The surface that this binder covers on its target, a thioredoxin-like fold domain-containing protein, is one face of a helix together with the neighbouring strands and a loop near the C-terminus. Leucines, an alanine and a phenylalanine form a nonpolar centre, with charged side chains around the rim.

Target sequence: MKIEILGPGCPNCEKLEEETKKAIEDLELKDIEVTKVDDPAEIAGKGVMNTPALAIDGEVKFSGRGP

The starting design is a helical minibinder of 94 residues: SKKEKEKERKKKFEKLADFLKKNAPDYYDLFRSLFLDVFENDAIKFMSEDEAEELEDMVDKISSDDLSDDEIDDIARRGISLLIKLLIKAALND

Backbone model:
């Protein structure tokens, strides 16, 4: 399983990454790769309009809401 | 019933959201966005009884008037992590 944190490295992106890693530990999931995606073209190509977003195995499961 | 439990759990998350908006605004936008996605994806149904107890513990603690900044930060992080767990569980069951 691959989890991608999509965003330009903003404070909310960092918080999402930190708490995603904790959630993985709490669920006792193994062999999980957590990576960051900060390329705007790649983020937009996945249909993400607001960052941060979280994708699981290439599918966006969470996307931020605008201000 | 199952629907009543889900409604009660939603209300508890709403109480946490109100608390975080006032007391931990740096975490509020992320918490709110996750909360909305959990409900739009019907992920609340994947909450275990252990997770429901953790949610109840957080709601009990926010009723206290003497929370430290570290305790408020901990509640915000626990709430966000719980919502992420629900989204992950929902994804695993797709």
């Amino acid at each position: 399983m691959k989890i991608e944190i999509l965003g330009p490295g903003c404070p909310n992106c960092e918080k999402l990454e930190e708490e995603t890693k904790k959630a993985i530990e709490d669920l006792e999931l193994k062999d999980i790769e957590v990576t960051k995606v900060d390329d705007p073209a790649e983020i937009a190509g996945k249909g993400v309009m607001n960052t941060p977003a979280l994708a699981i195995d290439g599918e966006v499961k969470f996307s931020g809401r605008g201000p | 019933s199952k629907k009543e439990k889900e409604k009660e759990r939603k209300k508890k998350f709403e109480k946490l959201a109100d608390f975080l908006k006032k007391n931990a605004p740096d975490y509020y936008d992320l918490f709110r966005s996750l909360f909305l996605d959990v409900f739009e994806n019907d992920a609340i149904k994947f909450m275990s009884e252990d997770e429901a107890e953790e949610l109840e513990d957080m709601v009990d603690k926010i009723s206290s008037d003497d929370l430290s900044d570290d305790e408020i930060d901990d509640i915000a992080r626990r709430g966000i992590s719980l919502l992420i767990k629900l989204l992950i569980k929902a994804a695993l069951n797709d």

All structures and outcomes here are computed, and no experiment supports the judgments about binding.

At the start, the binder's second helix lays Leu30 against target Lys15, Leu16 and Phe62, while its Asp37 and Glu40 form salt bridges with target Arg65. The fourth helix follows the target helix, setting Ile84 among target Leu16, Glu19, Thr20 and Ala23. Each candidate is made from the best design so far and compared with it.

The first candidate, E40S + S81R, is more likely to bind than the starting design, by the model. Binder Ser81 hardly reaches the target, whereas Arg81 lies along target Lys22 and Ala23 and forms a salt bridge with Glu19. Binder Ser40 gives up the bridge to target Arg65. The arginine's reach plausibly outweighs that loss and the nearby positive charge of Lys22, though its effect is not isolated. Both mutations are carried forward.

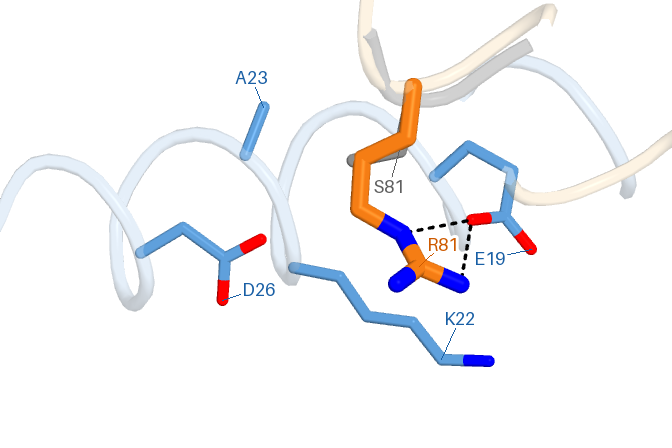
S81R is shown with the old side chain in gray, the new one in orange, and target Glu19, Lys22, Ala23 and Asp26 in blue. Dashes in these pictures mark polar contacts in a single prediction; the discussion ignores those that don't recur across predictions.

With L30Y + R32D, the model finds binding less likely. Binder Tyr30 still touches target Lys15 and hydrogen bonds to the backbone of Asn12, but leaves Leu16 and Phe62. Binder Ser33 also loses its hold on target Gly64 and Arg65. Position 32 has little contact before or after, so the lost nonpolar packing is the likelier cause. Neither mutation is kept.

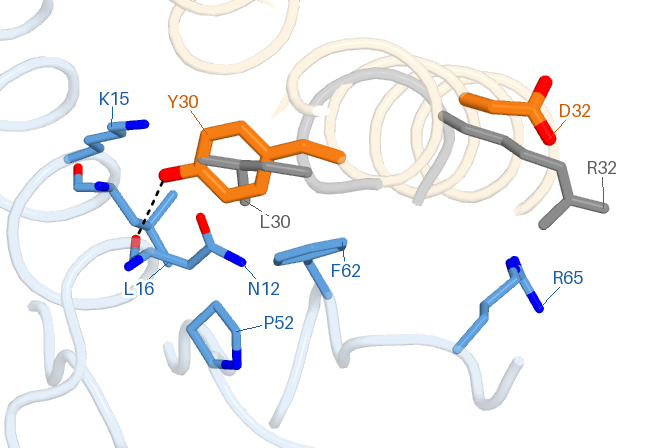
L30Y + R32D is shown with target Asn12, Lys15, Leu16, Pro52, Phe62 and Arg65.

L30I + L92H lowers the predicted chance of binding and is dropped. Binder His92 meets target Met1 and Leu29 just as the leucine does. Ile30, however, exchanges target Lys15, Leu16 and Phe62 for Asn12, and binder Ser33 and Leu36 let go of target Arg65. Isoleucine is as hydrophobic as leucine but branches nearer the backbone, which suggests that shape matters here.

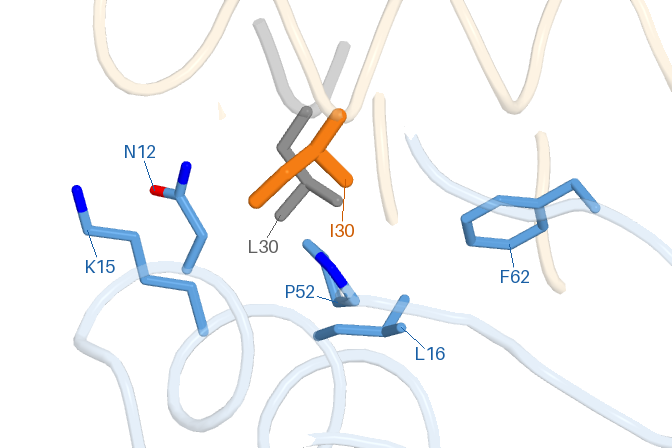
L30I is shown with target Asn12, Lys15, Leu16, Pro52 and Phe62.

D29S + I84W is far less likely to bind, by the model. Binder Trp84 reaches target Leu54 and Phe62 and hydrogen bonds to Thr20, while leaving Glu19 and Ala23. Meanwhile binder Leu30 and Ser33 both come off target Phe62. Position 29 is marginal either way, so the bulky indole may be crowding the second helix away from its site. The pair is discarded.

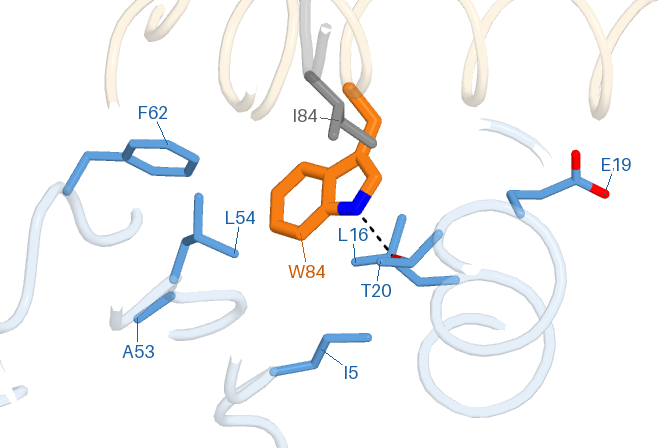
I84W appears among target Leu16, Glu19, Thr20, Leu54 and Phe62.

For L30D + R77N, binding is predicted to be less likely, and neither is retained. Binder Asp30 turns to target Asn12 and Pro52, abandoning the leucine's partners, although binder Phe31 picks up target Leu16. Asn77 still touches target Glu19 but lacks the arginine's salt bridges to it and Glu18. A carboxylate beside a nonpolar patch and the loss of charge pairing could each contribute.

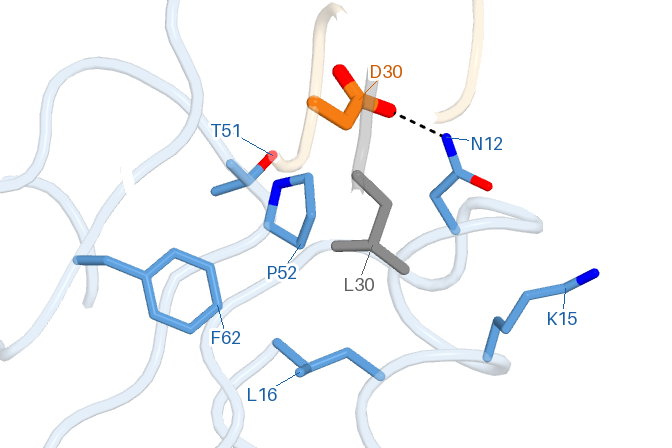
L30D is drawn with target Asn12, Lys15, Leu16, Pro52 and Phe62.

The model rates D29Q + L30W as less likely to bind. Binder Trp30 keeps the leucine's partners and adds target Asn12 and Pro52, while Gln29 makes no lasting contact. Yet binder Tyr27 loses target Lys15, and Ser33 loses target Gly64 and its hydrogen bond to the Arg65 backbone. The large ring seems to gain its contacts at its neighbours' expense. The candidate is set aside.

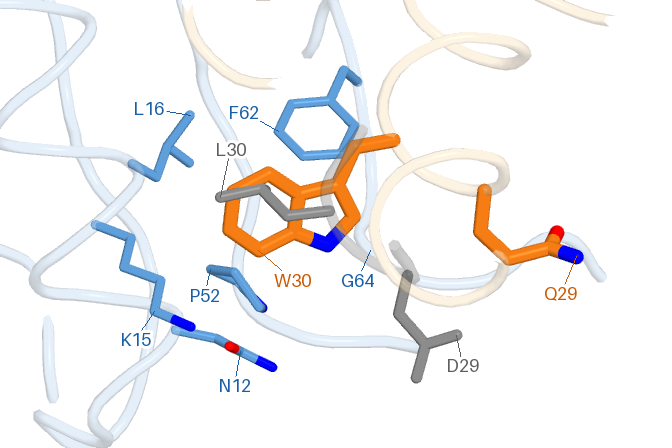
D29Q + L30W is shown with target Asn12, Lys15, Leu16, Pro52, Phe62 and Gly64.

D37T + R77K leaves the modelled likelihood of binding about the same and is not adopted. Binder Thr37 stays against target Phe62 without the aspartate's salt bridge to Arg65 or hydrogen bond to the Ser63 backbone. Lys77 touches target Glu19 but bridges to neither it nor Glu18. These polar links appear dispensable, perhaps because water competes for them at the rim.

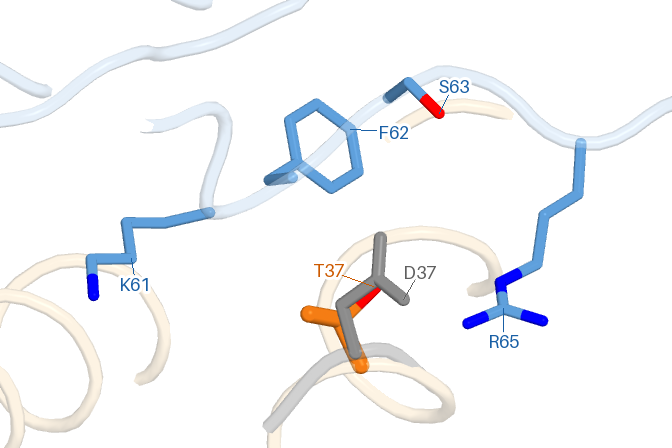
D37T is shown beside target Lys61, Phe62, Ser63 and Arg65.

D37E + K85L makes binding less likely in the model, so both are dropped. Binder Glu37 rests on target Lys61 and Phe62 and loses the links to Ser63 and Arg65, despite keeping its charge. Leu85 retains target Leu27 but gives up Ala23 and the salt bridge with Asp26. Binder Ser33 also loses its hydrogen bond to the target backbone, which may help distinguish this result from the previous one.

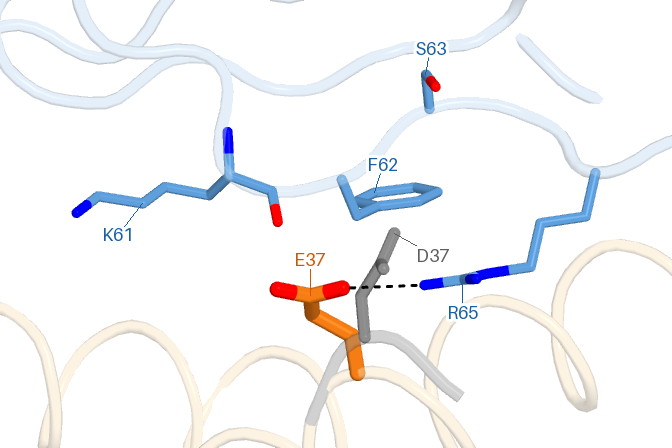
D37E is shown beside target Lys61, Phe62, Ser63 and Arg65.

K10Q + K22N is, by the model, about as likely to bind as the best design so far. Both positions lie on the binder's first helix and have no lasting contact with the target before or after, which fits the lack of change. Neither is carried forward.

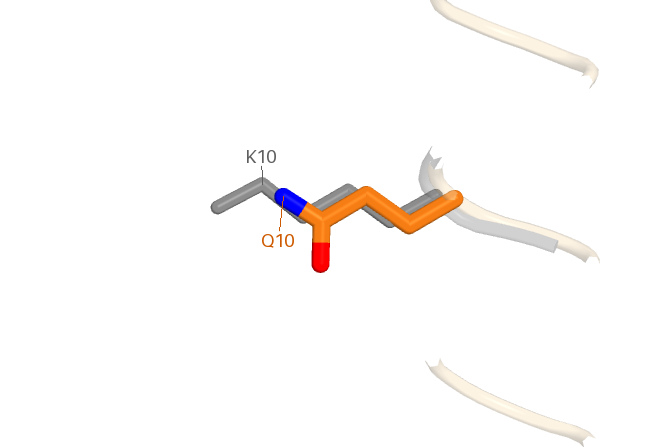
K10Q is shown with no target residue close enough to draw.

With S33D + D37T, the model finds binding more likely. Binder Asp33 keeps the serine's contacts with target Phe62 and Gly64 and its hydrogen bond to the Arg65 backbone, and now also packs against Arg65. Thr37 again keeps only Phe62. An acid beside that arginine plausibly helps, particularly as D37T brought no gain in its earlier pairing, but the two may work together. This becomes the best design so far.

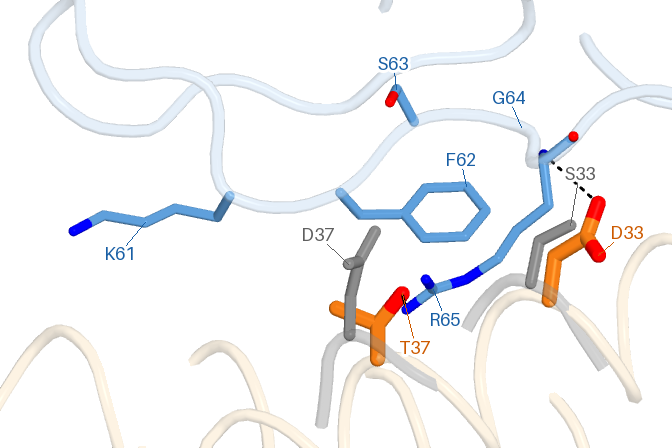
S33D + D37T is drawn with target Lys61, Phe62, Ser63, Gly64 and Arg65.

L30E + R77E sharply reduces the predicted likelihood of binding and is discarded. Binder Glu30 only grazes the patch that leucine covers. Glu77 finds a salt bridge with target Lys15, but loses those to Glu18 and Glu19 and puts a negative charge beside the latter. Lost packing and charge repulsion probably add up across the two helices.

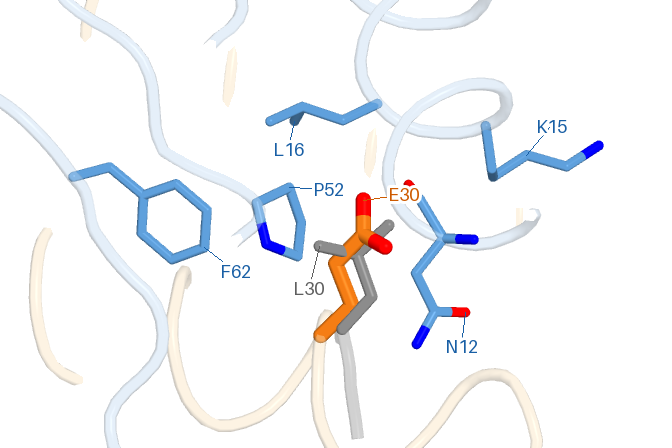
L30E is shown with target Asn12, Lys15, Leu16, Pro52 and Phe62.

Y27W + T37Y comes out of the model less likely to bind. Binder Trp27 meets target Lys15 as the tyrosine does, Tyr37 adds target Lys61 to Phe62, and binder Asp26 gains a salt bridge with Lys15. Against that, binder Asp33 loses its hydrogen bond to target Arg65, and Lys89 leaves target Leu27. The larger rings may shift how the binder sits, and neither is kept.

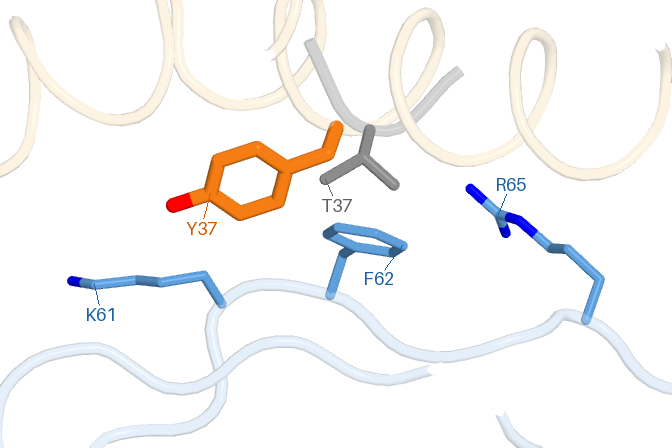
T37Y appears with target Lys61, Phe62 and Arg65.

For E51W + K85S, the predicted chance of binding is essentially unchanged. Trp51, on the binder's third helix, settles against target Leu27, which the glutamate only brushes. Ser85 gives up the lysine's packing and its salt bridge with target Asp26. The gain may offset the loss, or both may matter little. The best design so far stands.

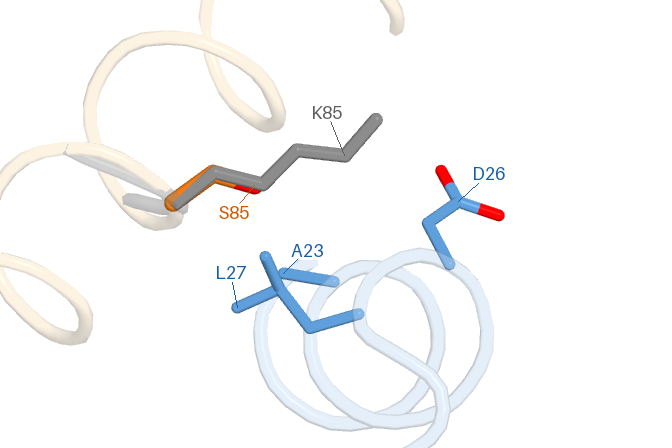
K85S is shown with target Ala23, Asp26 and Leu27.

The model sees R81S + D94E as about equally likely to bind, and it is not adopted. Binder Glu94 keeps the aspartate's salt bridge with target Lys61. Ser81 largely withdraws from the target helix, and target Glu19 loses its bridges to both binder positions 81 and 77. The contacts do not explain why this costs so little, and the result cautions against treating Arg81 as essential.

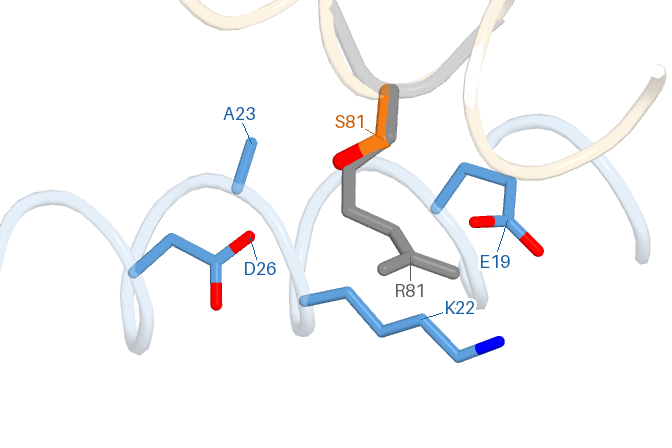
R81S is drawn with target Glu19, Lys22, Ala23 and Asp26.

T37V + R81Y is predicted to be far less likely to bind. Binder Val37 is close to threonine in size but lacks its hydroxyl, and it scarcely meets target Phe62. Tyr81 swaps the salt bridge with target Glu19 for a hydrogen bond to Asp26, while binder Ile84 loses target Ala23 and Lys85 no longer packs against Asp26. Since serine is tolerated at 81, disturbed packing is a likelier explanation than lost charge. Both mutations are dropped.

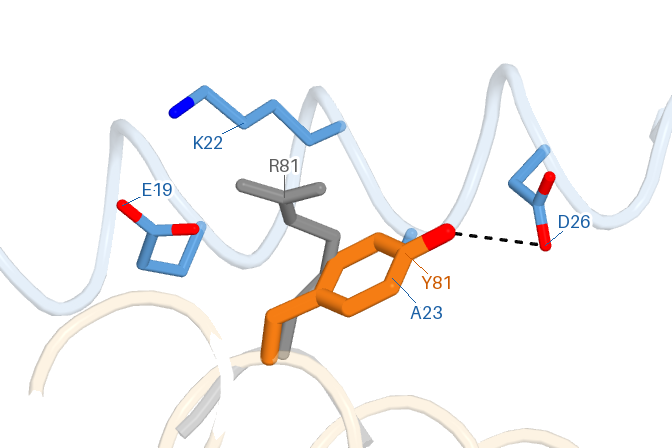
R81Y is drawn with target Glu19, Lys22, Ala23 and Asp26.

With I84M + L87V, modelled binding becomes less likely, and the pair is set aside. Binder Met84 reaches target Leu54 but leaves Leu16 and Glu19, while position 87 remains peripheral. On the second helix, Asp33 loses its packing and hydrogen bond with target Arg65. As with tryptophan, a longer side chain at 84 may unsettle the adjacent binder helix.

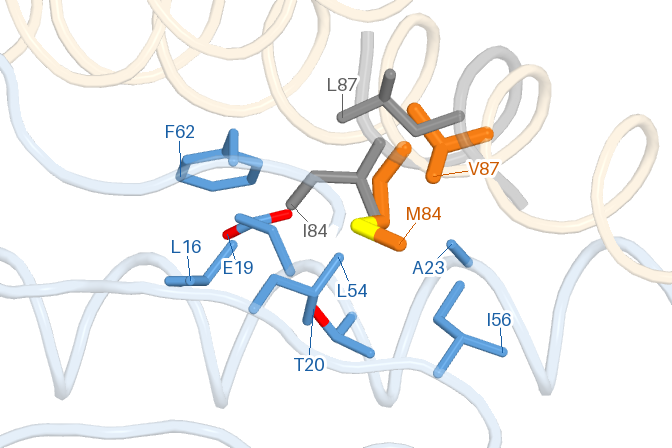
I84M + L87V is shown with target Leu16, Glu19, Thr20, Ala23, Leu54, Ile56 and Phe62.

S40E is more likely to bind, by the model, and is kept. Binder Ser40 hardly reaches target Arg65, whereas glutamate restores the starting design's salt bridge, though binder Leu36 no longer rests on that arginine. The mutation is made alone, so the gain belongs to it, probably through charge pairing. It also suggests that the first candidate improved in spite of E40S.

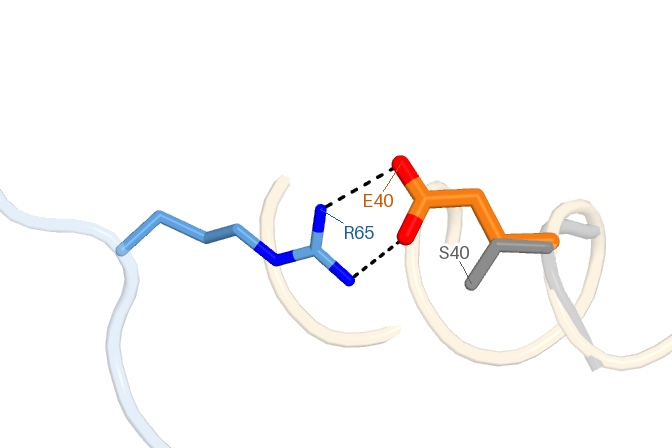
S40E is shown beside target Arg65.

The best design overall carries S33D + D37T + S81R, with Glu40 restored: SKKEKEKERKKKFEKLADFLKKNAPDYYDLFRDLFLTVFENDAIKFMSEDEAEELEDMVDKISSDDLSDDEIDDIARRGIRLLIKLLIKAALND

By the model, it is far more likely to bind than the starting design, and its interface is predicted with confidence. Target Arg65 is now held by binder Asp33, Glu40 and a hydrogen bond from Thr37.

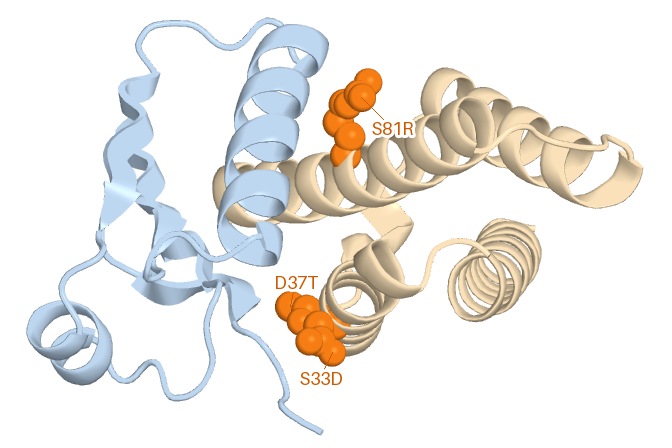
The final complex has the target in pale blue, the binder in pale orange, and side chains that differ from the start as orange spheres.

On this target, the predictions favor moderately sized aliphatic side chains at the centre: binder Leu30 against target Leu16 and Phe62, and binder Ile84 against the target helix. Every candidate replacing either fares worse, although each carries a second mutation. Binder Leu34, Ile80, Ile88 and Ala91 extend this packing but are untested.

Around target Arg65, the predictions favor glutamate at binder position 40, the only individually isolated gain, and the pairing of Asp33 with a small polar Thr37. Opposite target Glu18 and Glu19, arginines at binder 77 and 81 fit, though lysine at 77 and serine at 81 appear tolerated.

The changes to avoid, as far as paired mutations can show, are acidic, aromatic or beta-branched residues at binder position 30, longer side chains at 37 or 84, an acid at 77, and Val37 combined with Tyr81. New contacts often accompany a poorer prediction when the second helix loses its grip on target Phe62 or the Arg65 backbone, so the favored designs preserve both.